Changing an antibody Fv against a bacterial ATP-binding protein

The binder covers a surface of an ATP-binding protein from Pseudomonadota that takes in several strands, the edge of a helix and the C-terminal tail. All structures and binding outcomes here are computed, and none is measured in an assay.

Target sequence: MNIQIADITLHIDESLDAENRARIETAIRAVDGVVSVHAQTDRPHLMIVGYNPEKTSSAAILEAATAQGIHAELIGL

Starting Fv: VH: DVHLQESGPGLVKPSQSLSLTCYVTGYSITSEFAWTWIRQFPGNKLEWMGYIIDDGITNYNPSLKNRISITRDTSKNQFFLKLNSVTAEDTASYYCAAKYYPKRPSKRYWGQGTTLTVSS VL: QIVLTQSPAIMSASPGEKVTLTCSASSTVSSSYLYWYQQKPGSSPKLWIYSASNLASGVPARFSGSGSGTSYSLTISSLEAEDGASYFCHQTNSMPPTFGGGTKLEIK

This is the structural model for those sequences.
């Protein structure tokens, strides 16, 4: 069975410095099923998350981010 | 309010590419919207195809990922759909749409749709 | 991907009747990411219900939504002639976002 990786983009309301972005990225990576987290330096409000949809969901990933005390939403969905 | 209008050729031959343009007025394409393509097949089934956002980041339906490209031209305030290697199964009405992503809840704005037929 | 199944594909009812449309998901959908759209012939879909139970702006109070998990419904408490349309459920819980096949509601 081939596993397809899904991508989502999160928009984070707050202007995070590098340390706080890393903390949010670490929290998202800790979700079982997340395979990648990418934040572009010139787009500090965006994170692109790749994940295995058989293990987790975009909703769970959003919760992992917001549980860190920030406000965020899923783009385009 | 944002206004969206699709434009395309109406008819495309199998194995070619379809290309559609979405004309955007009321807001700049660089605004914080997900600039989206959705199609509706004969029989009314809807399929989300993908989007592009203000910095060119895209997200595509995995079922289309090998064939789809969504791009934009900020100087013309337009975004585009290209779908390669089309078959009759790609015959549908194609909508461009937009959803403002910094606000919840946010409604999706839709164009009027344009029908595209894939036929010899 | 999450498959949304709506049955029946076509439903007929008379003004004043209570109508319930159903949406079944192939796996769990959080109610926060479950939507309903209304579409009339010749028009694009319009957001009707969001987060399973919240009416979009301008939607008459006779409409309601309910459900959780894999089972959701849209109810019209007393059907009006203007309610004839196709209704689609939609989920954004998991990529890709998907729509149900729709139920066409015809007014007798």
């Amino acid at each position: 069975m081939n596993i397809q990786i899904a991508d989502i983009t999160l928009h984070i309301d707050e202007s995070l410095d590098a340390e706080n972005r890393a903390r949010i990225e670490t929290a998202i990576r800790a979700v079982d099923g997340v395979v990648s987290v990418h934040a572009q330096t010139d787009r500090p409000h965006l994170m692109i998350v790749g994940y295995n949809p058989e293990k987790t969901s975009s909703a769970a990933i959003l919760e992992a981010a917001t549980a860190q005390g920030i406000h965020a939403e899923l783009i385009g969905l | 309010d944002v206004h969206l209008q699709e434009s395309g050729p109406g008819l495309v031959k199998p194995s070619q590419s379809l290309s559609l343009t979405c004309y955007v007025t009321g807001y700049s394409i660089t605004s914080e919207f997900a600039w989206t393509w959705i199609r509706q097949f004969p029989g009314n089934k809807l399929e989300w195809m993908g989007y592009i956002i203000d910095d060119g980041i895209t997200n595509y339906n995995p079922s289309l990922k090998n064939r789809i490209s969504i791009t934009r031209d900020t100087s013309k305030n337009q975004f585009f759909l290209k779908l390669n290697s089309v078959t009759a199964e790609d015959t549908a009405s194609y909508y461009c749409a937009a959803k403002y992503y910094p606000k919840r809840p946010s409604k999706r704005y839709w164009g009027q749709g344009t029908t595209l037929t894939v036929s010899s | 991907q999450i498959v949304l199944t709506q049955s029946p594909a076509i439903m007929s009812a008379s003004p004043g009747e209570k109508v319930t449309l159903t949406c079944s998901a192939s796996s769990t959908v959080s109610s926060s990411y479950l939507y309903w759209y209304q579409q009339k012939p010749g028009s694009s879909p319009k957001l009707w219900i969001y987060s399973a139970s919240n009416l979009a702006s301008g939607v008459p109070a006779r409409f309601s939504g309910s459900g959780s998990g894999t089972s959701y419904s849209l109810t019209i408490s007393s059907l009006e002639a203007e309610d004839g349309a196709s209704y689609f459920c939609h989920q954004t819980n998991s990529m890709p976002p998907t729509f149900g096949g729709g139920t066409k509601l015809e007014i007798k």

HC and LC mark the binder's heavy and light chains, each numbered sequentially rather than by an antibody scheme. At the outset, both chains touch target Leu77, the last residue of the tail. The HC loops also reach target Ile75, Arg43 and Asp13, while LC Tyr33 rests on target Leu62 in the helix.

With HC Asp54Trp, predicted binding comes out much stronger than for the starting design. The aspartate in CDR-H2 forms a salt bridge with target Arg43, whereas tryptophan packs against target Leu46 and Ile75. Covering these hydrophobic side chains is probably worth more than the charge pair. Elsewhere, HC Lys99 gains a salt bridge to target Glu73. The change is carried forward.

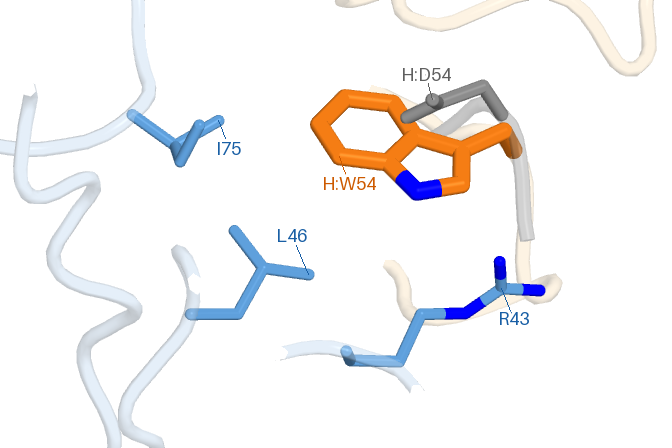
HC Asp54Trp near target Arg43, Leu46 and Ile75, with the old side chain gray, the new one orange and target residues blue. Only one of the repeated predictions is pictured each time, with dashes for its possible hydrogen bonds; only those that persist from model to model count as bonds in the text.

The HC Ile57Gln + HC Tyr101Trp mutant is predicted to bind less strongly than the best design so far. Glutamine trades packing on target Ile48 for a hydrogen bond to target Thr9. In CDR-H3, tryptophan keeps target His11 and Ile75 and reaches Leu46, but loses the tyrosine's contact with Glu73 and its hydrogen bond to the Gly76 backbone. The HC Lys99 salt bridge also goes. Either change could be responsible, and neither is kept.

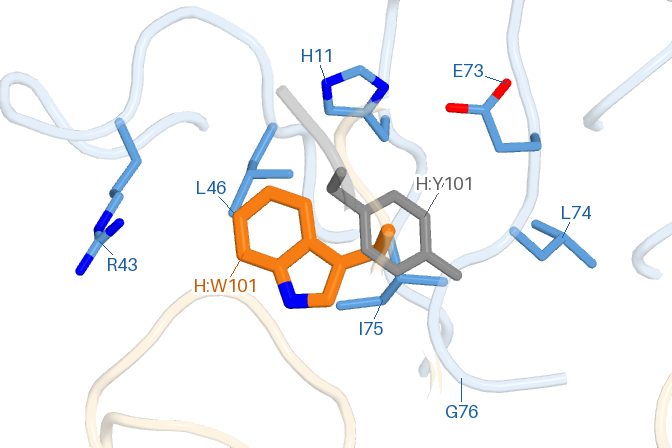
HC Tyr101Trp with target His11, Glu73, Ile75 and Gly76 among the residues drawn.

After HC Lys103His + LC Tyr33Leu, modelled binding falls sharply. HC position 103 has no steady target contact with either residue. In CDR-L1, tyrosine lies against target Leu62 and Glu73 and hydrogen-bonds to the Ala72 backbone. Leucine instead touches target Ala59, Leu62 and Leu74, and CDR-L3 loses its hydrogen bonds to target Ser58. The missing ring is the likelier cause, though the pair cannot establish that. Both changes are dropped.

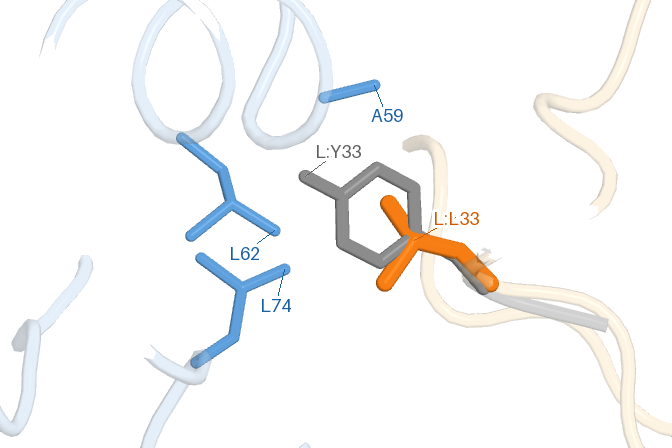
LC Tyr33Leu beside target Ala59, Leu62 and Leu74, with the old binder laid onto the new pose.

For LC Pro97Ile, predicted affinity improves. Proline and isoleucine at this CDR-L3 position both pack against target Gly76 and Leu77, so the contacts alone do not explain the gain. A larger, branched hydrophobic side chain may simply fit the tail better. The change is kept.

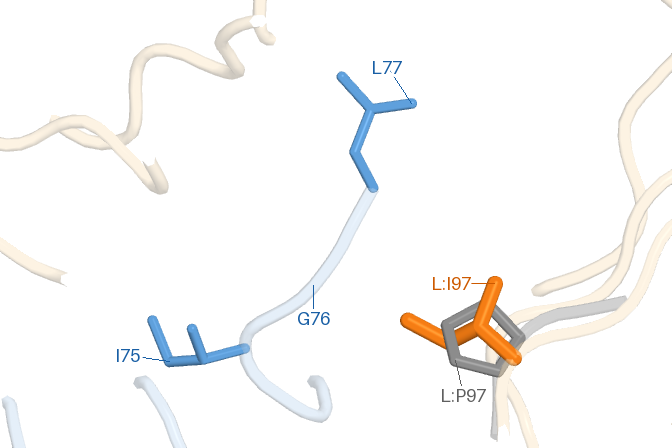
LC Pro97Ile beside target Ile75, Gly76 and Leu77.

What HC Trp54Tyr + HC Ile57Tyr does to computed binding is reduce it. Tyrosine at HC 54 holds on to target Leu46, touches Arg43 and hydrogen-bonds to Gln40, but no longer reaches Ile75. Tyrosine at HC 57 meets target Ile48 as isoleucine does. Losing the indole's broad hydrophobic coverage is a plausible cause, although the second change may contribute. The pair is set aside.

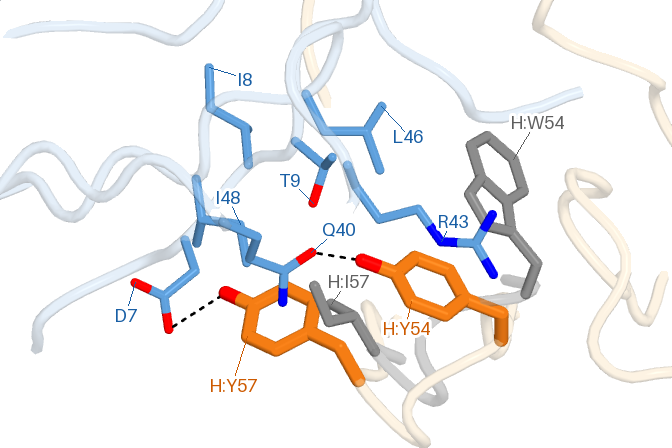
HC Trp54Tyr + HC Ile57Tyr with target Gln40, Arg43, Leu46 and Ile48 among the residues drawn.

With LC Met95Tyr, predicted binding is about equal to that of the best design so far. Both CDR-L3 residues pack on target Ile8 and Leu74 and bond through their backbone to target Ser58. Tyrosine adds packing and a hydrogen bond at target Ile75 but stops packing on Ser58. A new hydrogen bond may only repay the cost of shedding water. Methionine stays.

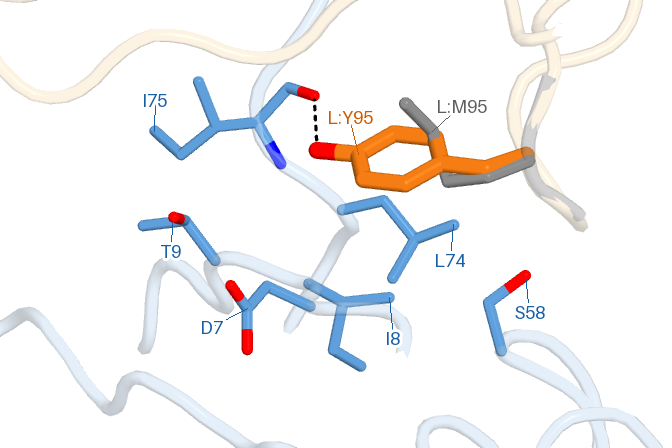
LC Met95Tyr near target Ile8, Ser58, Leu74 and Ile75.

The HC Asp55Thr + LC Tyr33Phe mutant is expected to bind about as strongly as the best design so far. Threonine still touches target Arg43 but cannot form the aspartate's salt bridge. Phenylalanine retains the packing on target Leu62 and Glu73 without the hydrogen bond to Ala72. Unless the changes offset each other, neither polar interaction contributes much. Neither change is adopted.

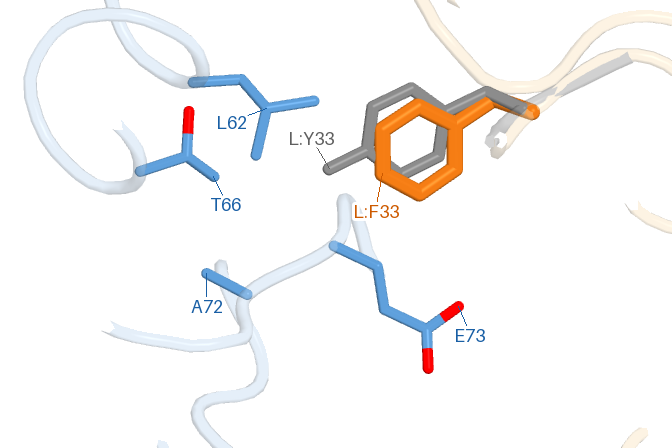
LC Tyr33Phe beside target Leu62, Thr66, Ala72 and Glu73.

Modelled binding after LC Tyr33Ile is greatly reduced. Isoleucine touches target Glu73 but loses Leu62 and the Ala72 hydrogen bond, and contacts from CDR-L3 to target Ser58 and Leu77 are lost too. Read alongside the leucine and phenylalanine mutants, this suggests that the site needs a flat aromatic ring, and that hydrophobicity alone is insufficient. Tyrosine is retained.

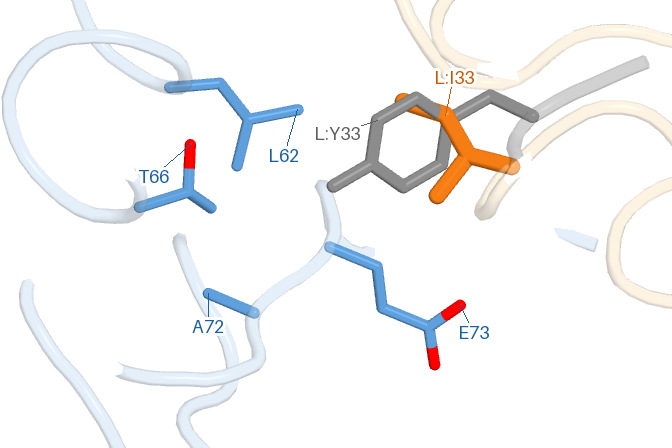
LC Tyr33Ile with target Leu62, Thr66, Ala72 and Glu73.

For HC Asp55Tyr + LC Ser94Trp, computed affinity rises. Tyrosine gives up the salt bridge and packs against target Arg43 and Leu46. Tryptophan replaces serine's hydrogen bond to target Ser58 with packing on Ser57 and Ala59, while neighboring LC Asn93 gains backbone hydrogen bonds to target Ser58 and Ala59. Both rings plausibly bury more surface, but their shares cannot be separated. Both are carried forward.

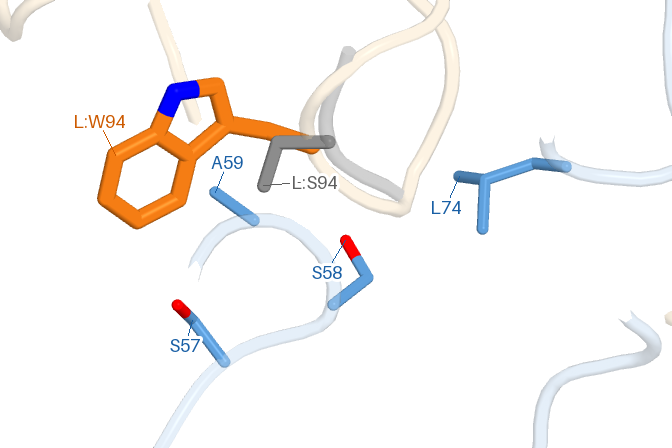
LC Ser94Trp near target Ser57, Ser58, Ala59 and Leu74.

The predicted effect of HC Asn59Arg is to weaken binding. Asparagine in CDR-H2 hydrogen-bonds to the backbone of target Asp7. Arginine forms a salt bridge with that residue and a hydrogen bond to target Thr9, yet HC Ile57 loses target Ile48 and LC Ile97 loses target Leu77. The long side chain may win its polar contacts at the expense of packing. Asparagine stays.

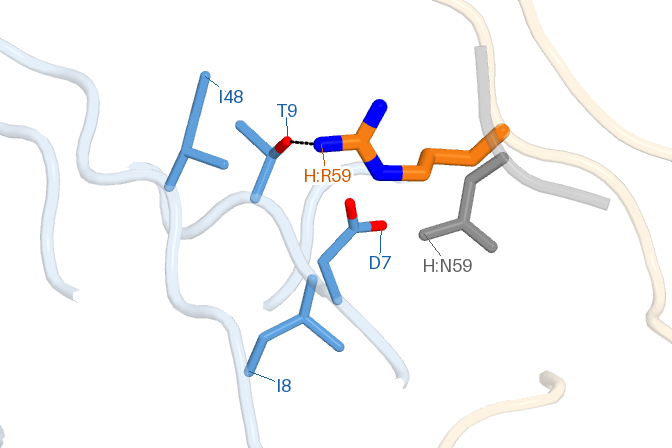
HC Asn59Arg near target Asp7, Ile8, Thr9 and Ile48.

With HC Ala98Asp, predicted binding comes out far weaker than for the best design so far. Alanine, at the base of CDR-H3, only grazes target Leu77. The mutant cannot be placed reliably on the target, so its contacts are unknown. A charge so near the hydrophobic tail could be costly to bury or could distort the loop. The change is discarded.

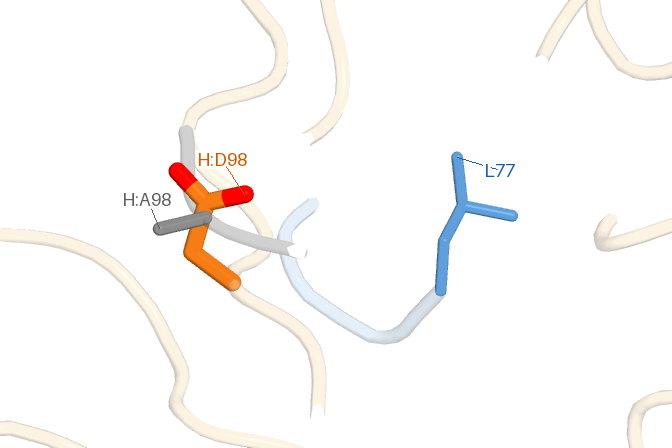
HC Ala98Asp and target Leu77.

The HC Tyr101Gly + LC Asn93His mutant binds less strongly in the prediction. Glycine bonds through its backbone to target His11 but loses all the tyrosine's packing, and HC Tyr51 and HC Trp54 also leave target Ile75. Histidine preserves the backbone bonds to target Ser58 and Ala59 and adds packing on Ala59. The stripped-down CDR-H3 is therefore the likelier culprit. Neither change is kept.

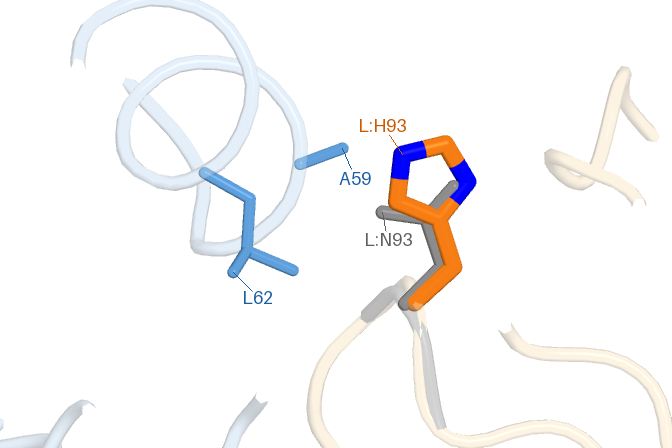
LC Asn93His beside target Ala59 and Leu62.

After HC Tyr55Arg + HC Ala98Leu, modelled binding declines. Arginine leaves target Arg43 and Leu46 for Ile48, perhaps repelled by the like charge of Arg43. Leucine makes no more than alanine's glancing contact with target Leu77, while HC Lys99 loses that residue and HC Trp54 loses target Ile75. Repulsion, crowding or both could be involved, and the pair is dropped.

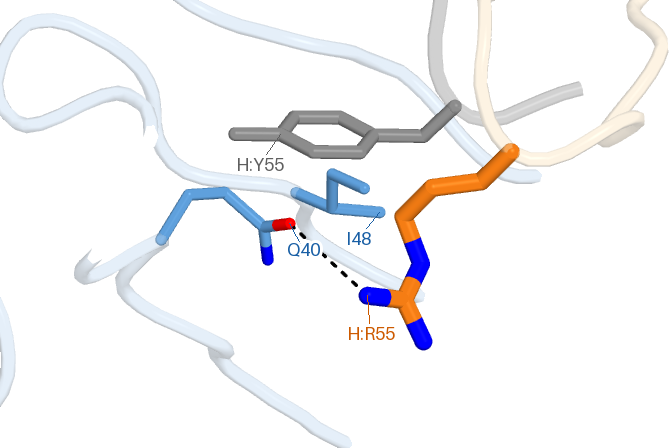
HC Tyr55Arg near target Gln40 and Ile48, with the old binder laid onto the new pose.

For HC Tyr51Phe + HC Trp54Met, predicted affinity worsens. Phenylalanine packs on target Ile75 and Gly76 just as tyrosine does. Methionine, however, finds no steady contact where tryptophan spans target Leu46 and Ile75, and the HC Lys99 salt bridge disappears. This again points to the value of a large, rigid ring at HC 54, without isolating it. Both changes are left behind.

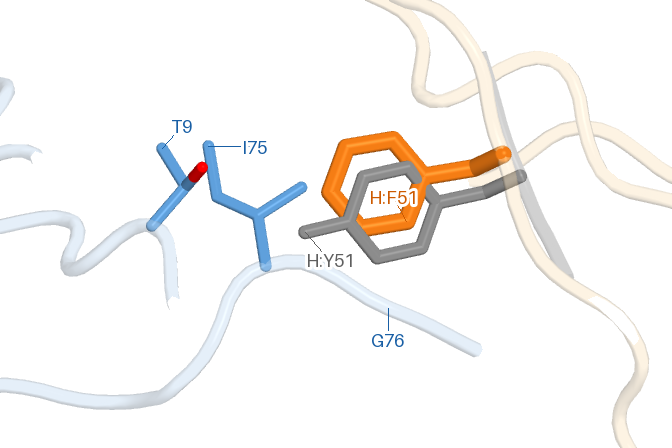
HC Tyr51Phe near target Thr9, Ile75 and Gly76.

What HC Ala34Thr + HC Lys99Tyr does to computed binding is cut it severely. The CDR-H1 alanine lightly brushes target Ile75 and Gly76, and the lysine pairs with target Glu73 while packing on Leu77. No trustworthy bound structure emerges for the mutant. Added bulk beside the tail or the loss of the charge pair might be to blame. Neither change is adopted.

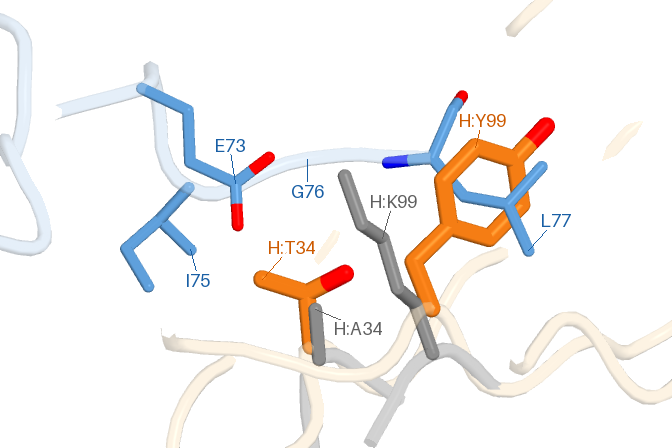
HC Lys99Tyr + HC Ala34Thr laid onto the earlier design's pose, with target Glu73, Ile75, Gly76 and Leu77.

With LC Trp94Asn, predicted binding roughly matches the best design so far. Asparagine loses the packing on target Ser57 but still touches Ala59, and it hydrogen-bonds to Ser58 and Ala59 as LC Asn93 releases them. The start of this helix seems to accept either aromatic packing or polar partners. Tryptophan stays.

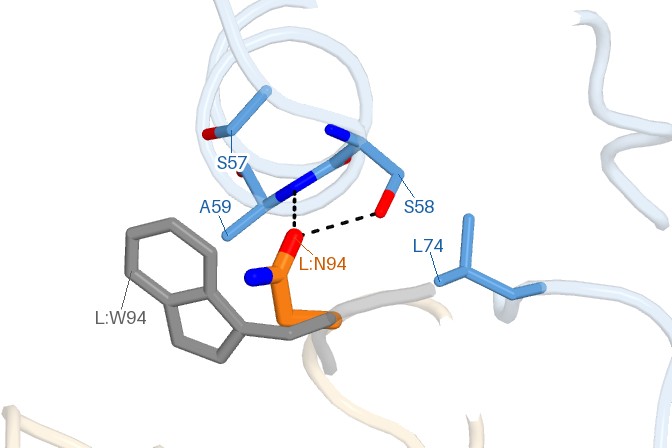
LC Trp94Asn beside target Ser57, Ser58, Ala59 and Leu74.

The best design overall carries HC Asp54Trp + HC Asp55Tyr + LC Ser94Trp + LC Pro97Ile. It is predicted to bind far more strongly than the starting Fv, with a confidently modelled interface.

Final Fv: VH: DVHLQESGPGLVKPSQSLSLTCYVTGYSITSEFAWTWIRQFPGNKLEWMGYIIWYGITNYNPSLKNRISITRDTSKNQFFLKLNSVTAEDTASYYCAAKYYPKRPSKRYWGQGTTLTVSS VL: QIVLTQSPAIMSASPGEKVTLTCSASSTVSSSYLYWYQQKPGSSPKLWIYSASNLASGVPARFSGSGSGTSYSLTISSLEAEDGASYFCHQTNWMPITFGGGTKLEIK

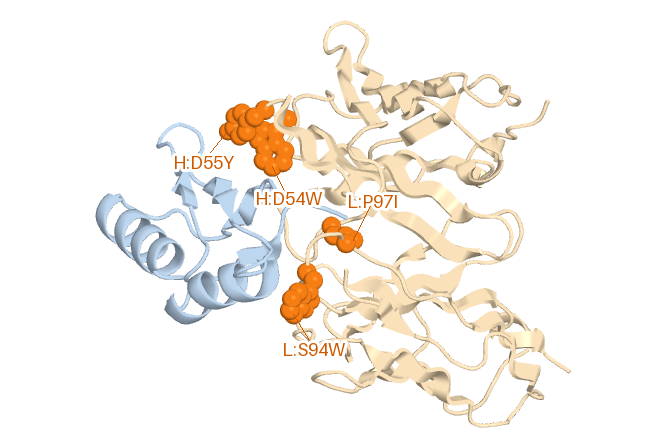
The whole final complex, with the target pale blue, the binder pale orange and side chains that differ from the start as orange spheres.

For this target, the predictions favor hydrophobic coverage of its Leu46, Ile75 and C-terminal tail. Tryptophan at HC 54 and isoleucine at LC 97 have the clearest support, along with an aromatic ring at LC 33 against target Leu62 and Glu73. Paired changes suggest keeping tyrosine at HC 55 and HC 101, and lysine at HC 99 opposite target Glu73. LC 94 accepts tryptophan or asparagine, and LC 95 methionine or tyrosine. The predictions argue against aliphatic residues at LC 33, aspartate at HC 98, arginine at HC 59 and, less certainly, extra bulk at HC 34 or HC 98. Across the interface, they tend to reward preserved packing over added salt bridges or hydrogen bonds.